Scientist: A methionine sits amid greasy residues in the last strand of our target, UPF0250 protein GNH96_02860 from Methylococcus. What would a nanobody need to bind there?

The target sequence, possibly a single domain: MSLDELLDFPCEFPIKVFGSAEGGFAASVEAAVRLAAPELEEVSVTVRASGGGRFVAVTVTITASSQAQIEAIYGRIGTLPGVLMVL

The starting nanobody: EVQLQASGGGFVQPGGSLRLSCAASGAISPDDPRGWFRQAPGKEREFVSAINSGLFEQHYYADSVKGRFTISRDNSKNTVYLQMNSLRAEDTATYYCAWIEVDDDDDFYFYWGQGTQVTVSS

The two are predicted to dock like this:
Amino acid sequence: MSLDELLDFPCEFPIKVFGSAEGGFAASVEAAVRLAAPELEEVSVTVRASGGGRFVAVTVTITASSQAQIEAIYGRIGTLPGVLMVL
Amino acid sequence: EVQLQASGGGFVQPGGSLRLSCAASGAISPDDPRGWFRQAPGKEREFVSAINSGLFEQHYYADSVKGRFTISRDNSKNTVYLQMNSLRAEDTATYYCAWIEVDDDDDFYFYWGQGTQVTVSS
Repeated sequence: MSLDELLDFPCEFPIKVFGSAEGGFAASVEAAVRLAAPELEEVSVTVRASGGGRFVAVTVTITASSQAQIEAIYGRIGTLPGVLMVL
Repeated sequence: EVQLQASGGGFVQPGGSLRLSCAASGAISPDDPRGWFRQAPGKEREFVSAINSGLFEQHYYADSVKGRFTISRDNSKNTVYLQMNSLRAEDTATYYCAWIEVDDDDDFYFYWGQGTQVTVSS
């Protein structure tokens, strides 16, 4: 089952990234999102500490236009140092 | 409350295989990410593998275990598995399963199981 069958694009889509609590991680995640999808106009970023401060959860909420866009974003985020998983 | 029970550890010779299981009960969601961490004596707990089941099922592995370990799940049993092949002495550790709850406010909470000991020795 593809995302095009599950979602009505365009839609608001939260991308949750779990990673190491290193300085600049959230900025790196946002930069990766914008590089993978330069057509994005507005993104929302929230950051929460987790695991006694050893980990962070970064949520980047976008207006997603297609499955290919989401896949490109996940792929670029997955190459960042410090990423443990993308939800 | 989430309760986790890990099993499947043991003694094995280098090159051998083990399969770890972790069953979860309590207030869990089929979309919650879950995975495995390990801790050797005198070392920090380190990430081993994780599986999510949100948008796409994605499998994540630490570089040190890629190609040797396989994570899988059975949602009908609320269970996550770790198949460990080609074991090496440096895989010796207590292995902990973890469940990650994302609450209504998008906060992340870790639930840890009791560890299961894996010892790889000739």

Colleague: Every structure and outcome here is a model's prediction, with no experiment behind it. Residues are numbered sequentially along each chain, without an antibody numbering scheme. Each candidate is compared with the parent sequence, the best design so far.

Scientist: What does Q58N do in the binder's CDR2?

Colleague: Gln58 has no contacts to report, because the starting nanobody cannot be placed reliably on the target. The candidate ranks about the same. Its placement is just as uncertain, and the parent stays.

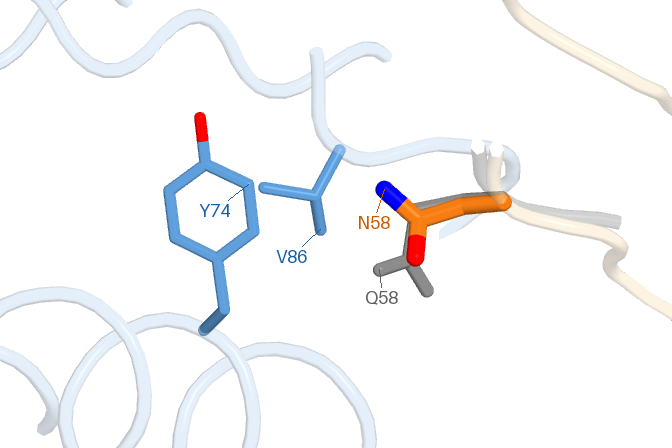
Binder mutation Q58N near target Tyr74 and Val86, with the old side chain gray, the new one orange and target residues blue. Here and below, any dashes link polar atoms that lie close in one sampled model; the text follows the consensus of the predictions, so the two can differ.

Scientist: And N52T/L55P, in the same loop?

Colleague: Neither Asn52 nor Leu55 has a dependable partner. The pair brings a predicted gain and becomes the parent sequence. A defined complex appears: binder Thr52 rests against target Met85 and Leu87 and hydrogen-bonds to the Val86 backbone, while binder Pro55 nestles among target Leu3, Phe13 and Tyr74. Threonine's methyl and proline's ring plausibly suit these hydrophobic surfaces, and proline may stiffen the loop, but their contributions cannot be separated.

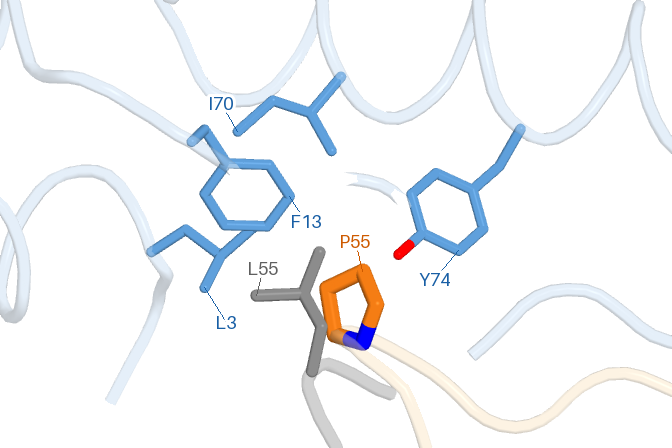
Binder mutation L55P with target Leu3, Phe13, Ile70 and Tyr74.

Scientist: What about G54S, between those two?

Colleague: Binder Gly54 only grazes target Leu87. The ranking hardly moves, so glycine stays. Serine grazes the same leucine, and nearby, binder Pro33 reaches target Met85 while Thr52 loses its hydrogen bond. Position 54 seems peripheral.

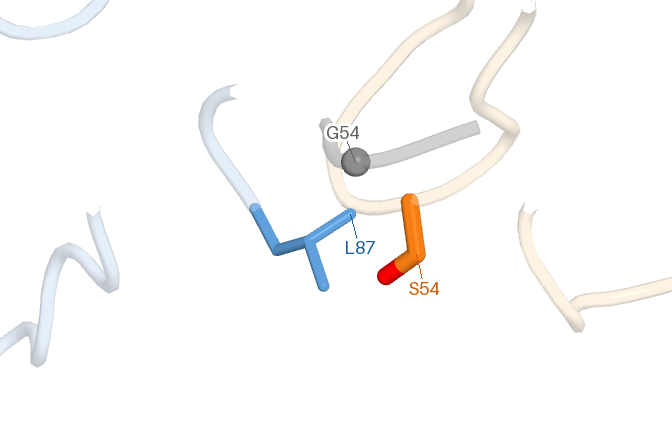
Binder mutation G54S beside target Leu87.

Scientist: Suppose we combine T52F/P55H with D105R in CDR3?

Colleague: Thr52 and Pro55 hold the hydrophobic contacts just described, and the backbone of binder Asp105 hydrogen-bonds to target Arg48. This is a far poorer predicted binder. No reliable complex remains. Larger rings could crowd CDR2, and the new arginine could repel Arg48, but either is conjecture.

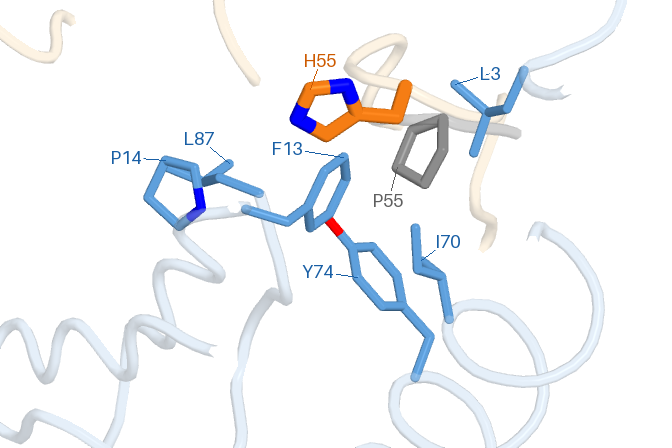
Binder mutation P55H with target Leu3, Phe13, Pro14, Ile70, Tyr74 and Leu87.

Scientist: How does P33W/D103Q/D106E fare?

Colleague: Pro33, in CDR1, leans on target Leu87. In CDR3, Asp103 brushes target Lys16, while Asp106 lies against that lysine, forms a salt bridge with it and hydrogen-bonds to target Thr59. The predicted loss is large. Again the nanobody cannot be placed with confidence. Glutamate preserves the charge, so its extra length or tryptophan's bulk may be responsible.

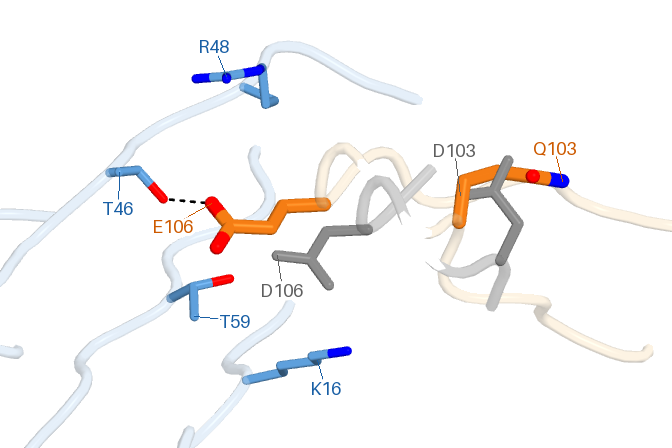
Binder mutations D106E and D103Q with target Lys16, Thr46, Arg48 and Thr59.

Scientist: What if those aspartates change differently, in F56E/D103S/D106V?

Colleague: Besides their contacts at Lys16, this alters binder Phe56, which lies against the target's helical Glu71 and Tyr74. The candidate ranks lower. Glu56 finds no lasting partner. CDR3 shifts, with the Ser103 backbone bonding to Lys16, and Val106 touching target Thr46 and Thr59 and bonding to them through its backbone. Those contacts apparently cannot replace an aromatic ring and a salt bridge, and an acid near Glu71 may add repulsion.

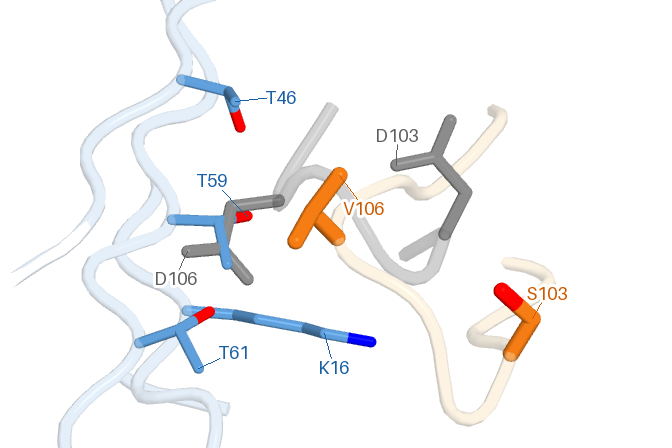
Binder mutations D106V and D103S with target Lys16, Thr46, Thr59 and Thr61, the parent overlaid on the candidate's pose.

Scientist: And P33L/I100H/D105Q?

Colleague: Binder Pro33 meets target Leu87, Ile100 in CDR3 meets Met85, and the Asp105 backbone bonds to Arg48. Together the mutations are expected to hurt badly. The model loses any clear placement. Disturbing two contacts on the final strand, one with a polar histidine, is a plausible cause.

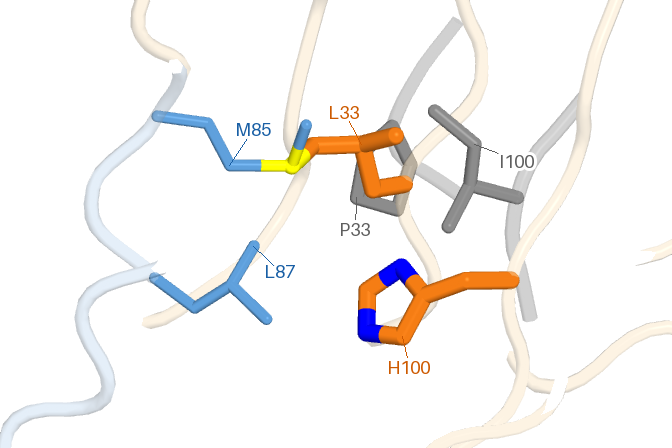
Binder mutations P33L and I100H with target Met85 and Leu87.

Scientist: What happens with F108M alone?

Colleague: Binder Phe108, in CDR3, sits against target Phe18, Ala57 and Leu87. Methionine ranks far higher, and this becomes the parent sequence. Met108 keeps Phe18, reaches target Phe55, Leu84 and Met85, and bonds through its backbone to target Ser50. Binder Val102 now meets Phe18 too, Pro33 meets Met85, and framework Tyr60 meets target Gly78. A flexible chain probably fits between these strands better than a rigid ring. That seems to outweigh the losses, which include Thr52's hydrogen bond and a salt bridge from binder Asp107 to Arg48.

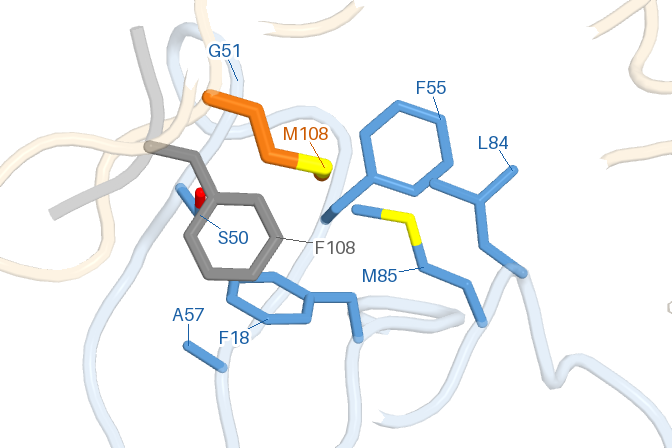
Binder mutation F108M with target Phe18, Ser50, Gly51, Phe55, Ala57, Leu84 and Met85.

Scientist: From that parent, what does T52I/D105I give?

Colleague: Binder Thr52 spans target Met85 and Leu87, and Asp105 now has a salt bridge to Arg48 as well as its backbone bond. The result ranks much worse. Ile52 keeps only Met85, and Ile105 only the backbone bond. Binder Pro33 slips off Leu87 and Phe56 off Leu3, although Gln58 gains contacts with Tyr74 and Val86. The larger residue at 52 may displace its neighbours, but it isn't tested alone.

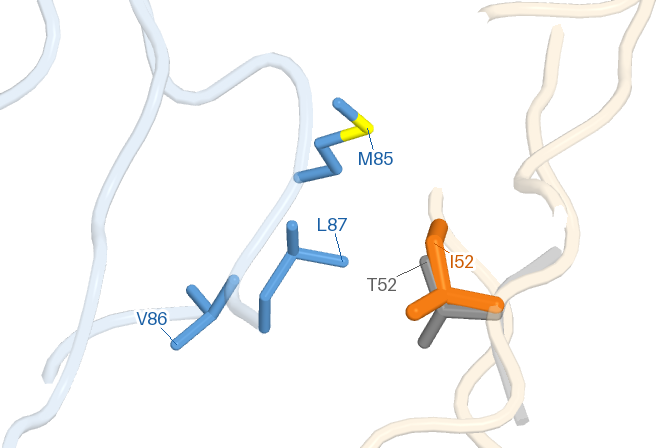
Binder mutation T52I with target Met85, Val86 and Leu87.

Scientist: How about D105E/D106F/F110L, all in CDR3?

Colleague: Asp105 pairs with target Arg48. Asp106 pairs with Lys16, touches Phe18 and Ala57, and bonds through its backbone to Ser50. Binder Phe110 rests on target Phe55. A large predicted loss follows. Glu105 preserves both links to Arg48, which points suspicion at the others: Phe106 still touches Lys16 and Phe18 but makes neither polar bond, and Leu110 loses hold of the target. Binder Met108 also leaves Leu84 and Met85.

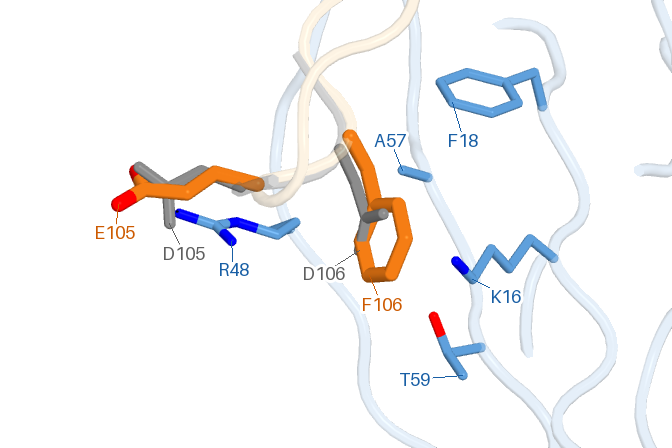
Binder mutations D106F and D105E with target Lys16, Phe18, Arg48, Ala57 and Thr59.

Scientist: What do two tyrosines do, in P55Y/I100Y?

Colleague: Binder Pro55 sits among target Leu3, Phe13 and Tyr74, and Ile100 against Met85. The candidate ranks far lower. Tyr55 misses Tyr74, which binder Gln58 picks up, and Pro33 loses Leu87. Tyr100 touches both Leu84 and Met85, but wider contact need not mean better fit. One or both rings may be too large.

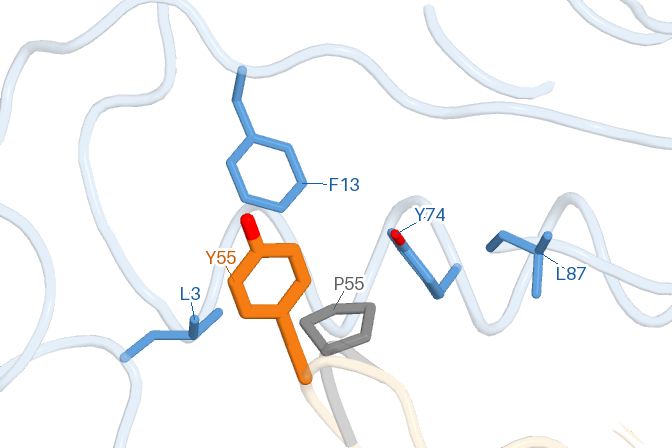
Binder mutation P55Y with target Leu3, Phe13, Tyr74 and Leu87.

Scientist: And going smaller, with I100A?

Colleague: Ile100's one steady partner is target Met85. Trimming it is expected to hurt greatly. Alanine no longer holds that contact, and binder Tyr60 comes away from target Gly78. This single mutation shows the position matters. Given the histidine and tyrosine candidates too, I infer that it needs a medium-sized aliphatic side chain.

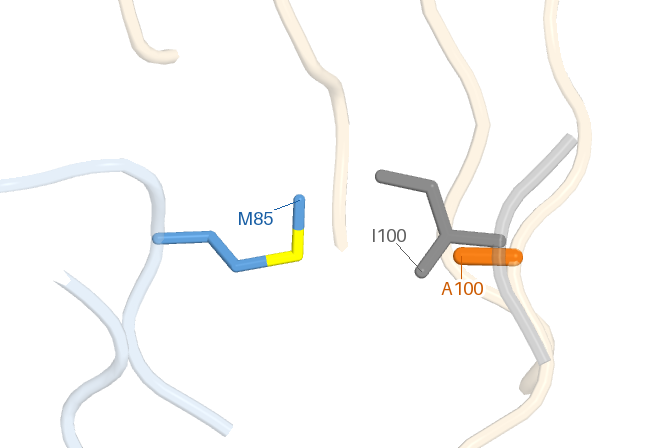
Binder mutation I100A beside target Met85.

Scientist: What about D105Y by itself?

Colleague: It replaces the aspartate with the salt bridge and backbone bond to target Arg48. Predicted binding is essentially unchanged, and the parent stays. Tyrosine only skims the arginine, but binder Asp106 takes over the salt bridge. So Asp105 looks dispensable, and the earlier losses involving it probably owe more to the accompanying mutations.

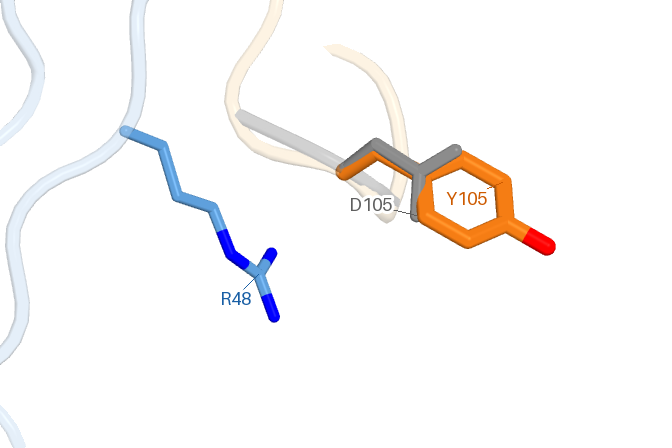
Binder mutation D105Y beside target Arg48.

Scientist: How does Q58N behave on this parent?

Colleague: Binder Gln58 makes glancing contact with target Tyr74. The candidate ranks level with the parent and isn't kept. Asparagine's contact is just as faint, so the amide's length seems unimportant here.

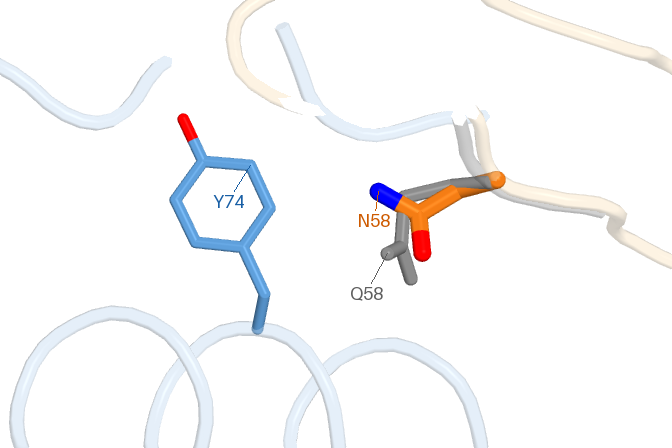
Binder mutation Q58N beside target Tyr74.

Scientist: And F56L/V102P/D107M?

Colleague: Binder Phe56 covers target Leu3, Glu71 and Tyr74. Val102 touches Phe18 and Leu87, and Asp107 hydrogen-bonds to the backbone of target Gly51. This makes a much poorer predicted binder. Leu56 loses Tyr74, Pro102 has no stable contact, and Met107 trades the hydrogen bond for a light touch on Phe18 and Ser50. Binder Pro33, Tyr60 and Asp106 also lose some packing. Each mutation removes something, so the blame can't be assigned.

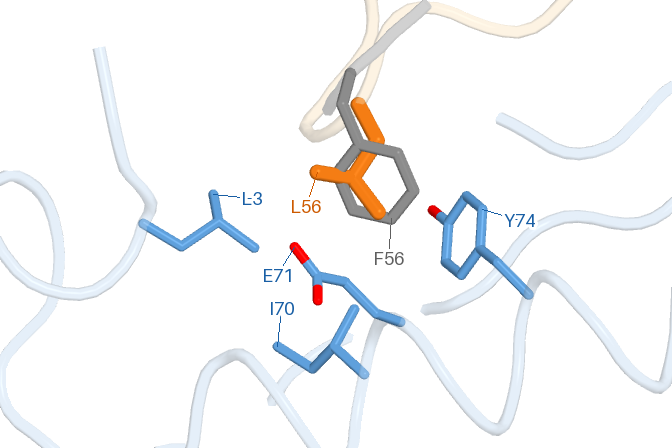
Binder mutation F56L with target Leu3, Ile70, Glu71 and Tyr74.

Scientist: What does G54L/D107E/Y109T do?

Colleague: Binder Gly54 skims target Val86 and Leu87, Asp107 bonds to the Gly51 backbone, and Tyr109 has no steady partner. The combination ranks better and is carried forward. Leu54 remains marginal and Thr109 makes no lasting contact, while Glu107 lies against target Ser50 and bonds to the backbones of both Gly51 and Gly52. Binder Asp106 engages Arg48 as Asp105 lets go. Glutamate's longer reach is a plausible explanation, though no candidate isolates it.

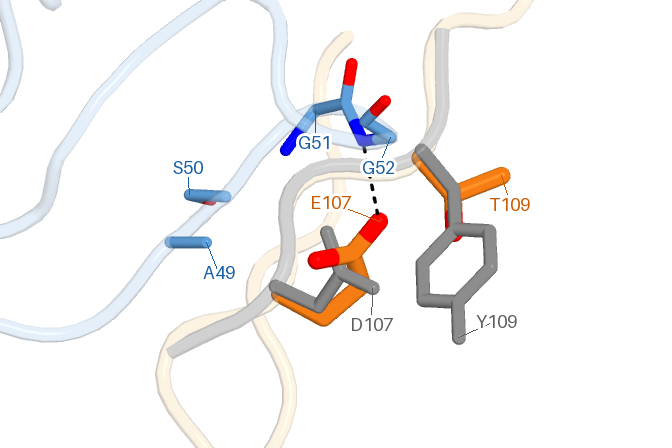
Binder mutations D107E and Y109T with target Ala49, Ser50, Gly51 and Gly52.

Scientist: So which design is best overall?

Colleague: That one, carrying N52T/G54L/L55P/D107E/F108M/Y109T. It ranks far above the start, with a confidently predicted interface.

Its sequence: EVQLQASGGGFVQPGGSLRLSCAASGAISPDDPRGWFRQAPGKEREFVSAITSLPFEQHYYADSVKGRFTISRDNSKNTVYLQMNSLRAEDTATYYCAWIEVDDDDEMTFYWGQGTQVTVSS

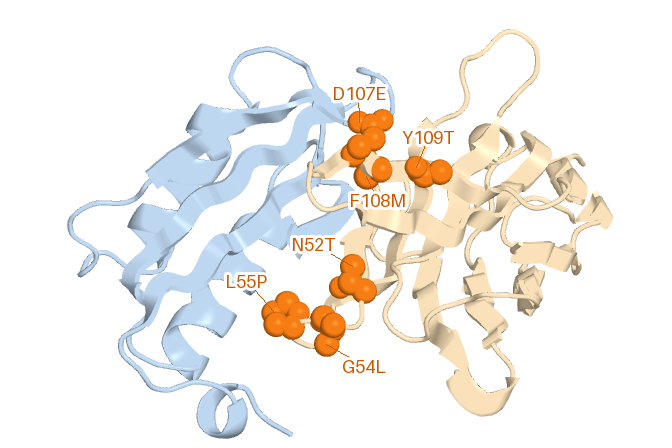
The whole final complex, with the target pale blue, the binder pale orange and side chains that differ from the start as orange spheres.

Scientist: What does this target want from a binder?

Colleague: The predictions favor well-fitted hydrophobic cover over its final strand, around Met85. The clearest evidence is for aliphatic Ile100 and flexible Met108 in the binder. Compact Pro33 and Thr52 touch Met85 and Leu87, Val102 bridges Phe18 and Leu87, and framework Phe37, Phe47 and Tyr60 meet Leu84, with Tyr60 also bonding to the Val86 backbone.

On either side, they favor binder Pro55 and aromatic Phe56 against target Leu3 and Tyr74, and binder Phe110 against target Phe55. The polar edge suits acids: binder Asp106 for Lys16 and Arg48, and Glu107 for the glycine loop. Binder positions 54, 58 and 105 look tolerant.

The predictions argue against shrinking Ile100. Less certainly, because those mutations come in groups, they also disfavor enlarging binder positions 33, 52 or 55, removing the rings at 56 or 110, and replacing Asp106.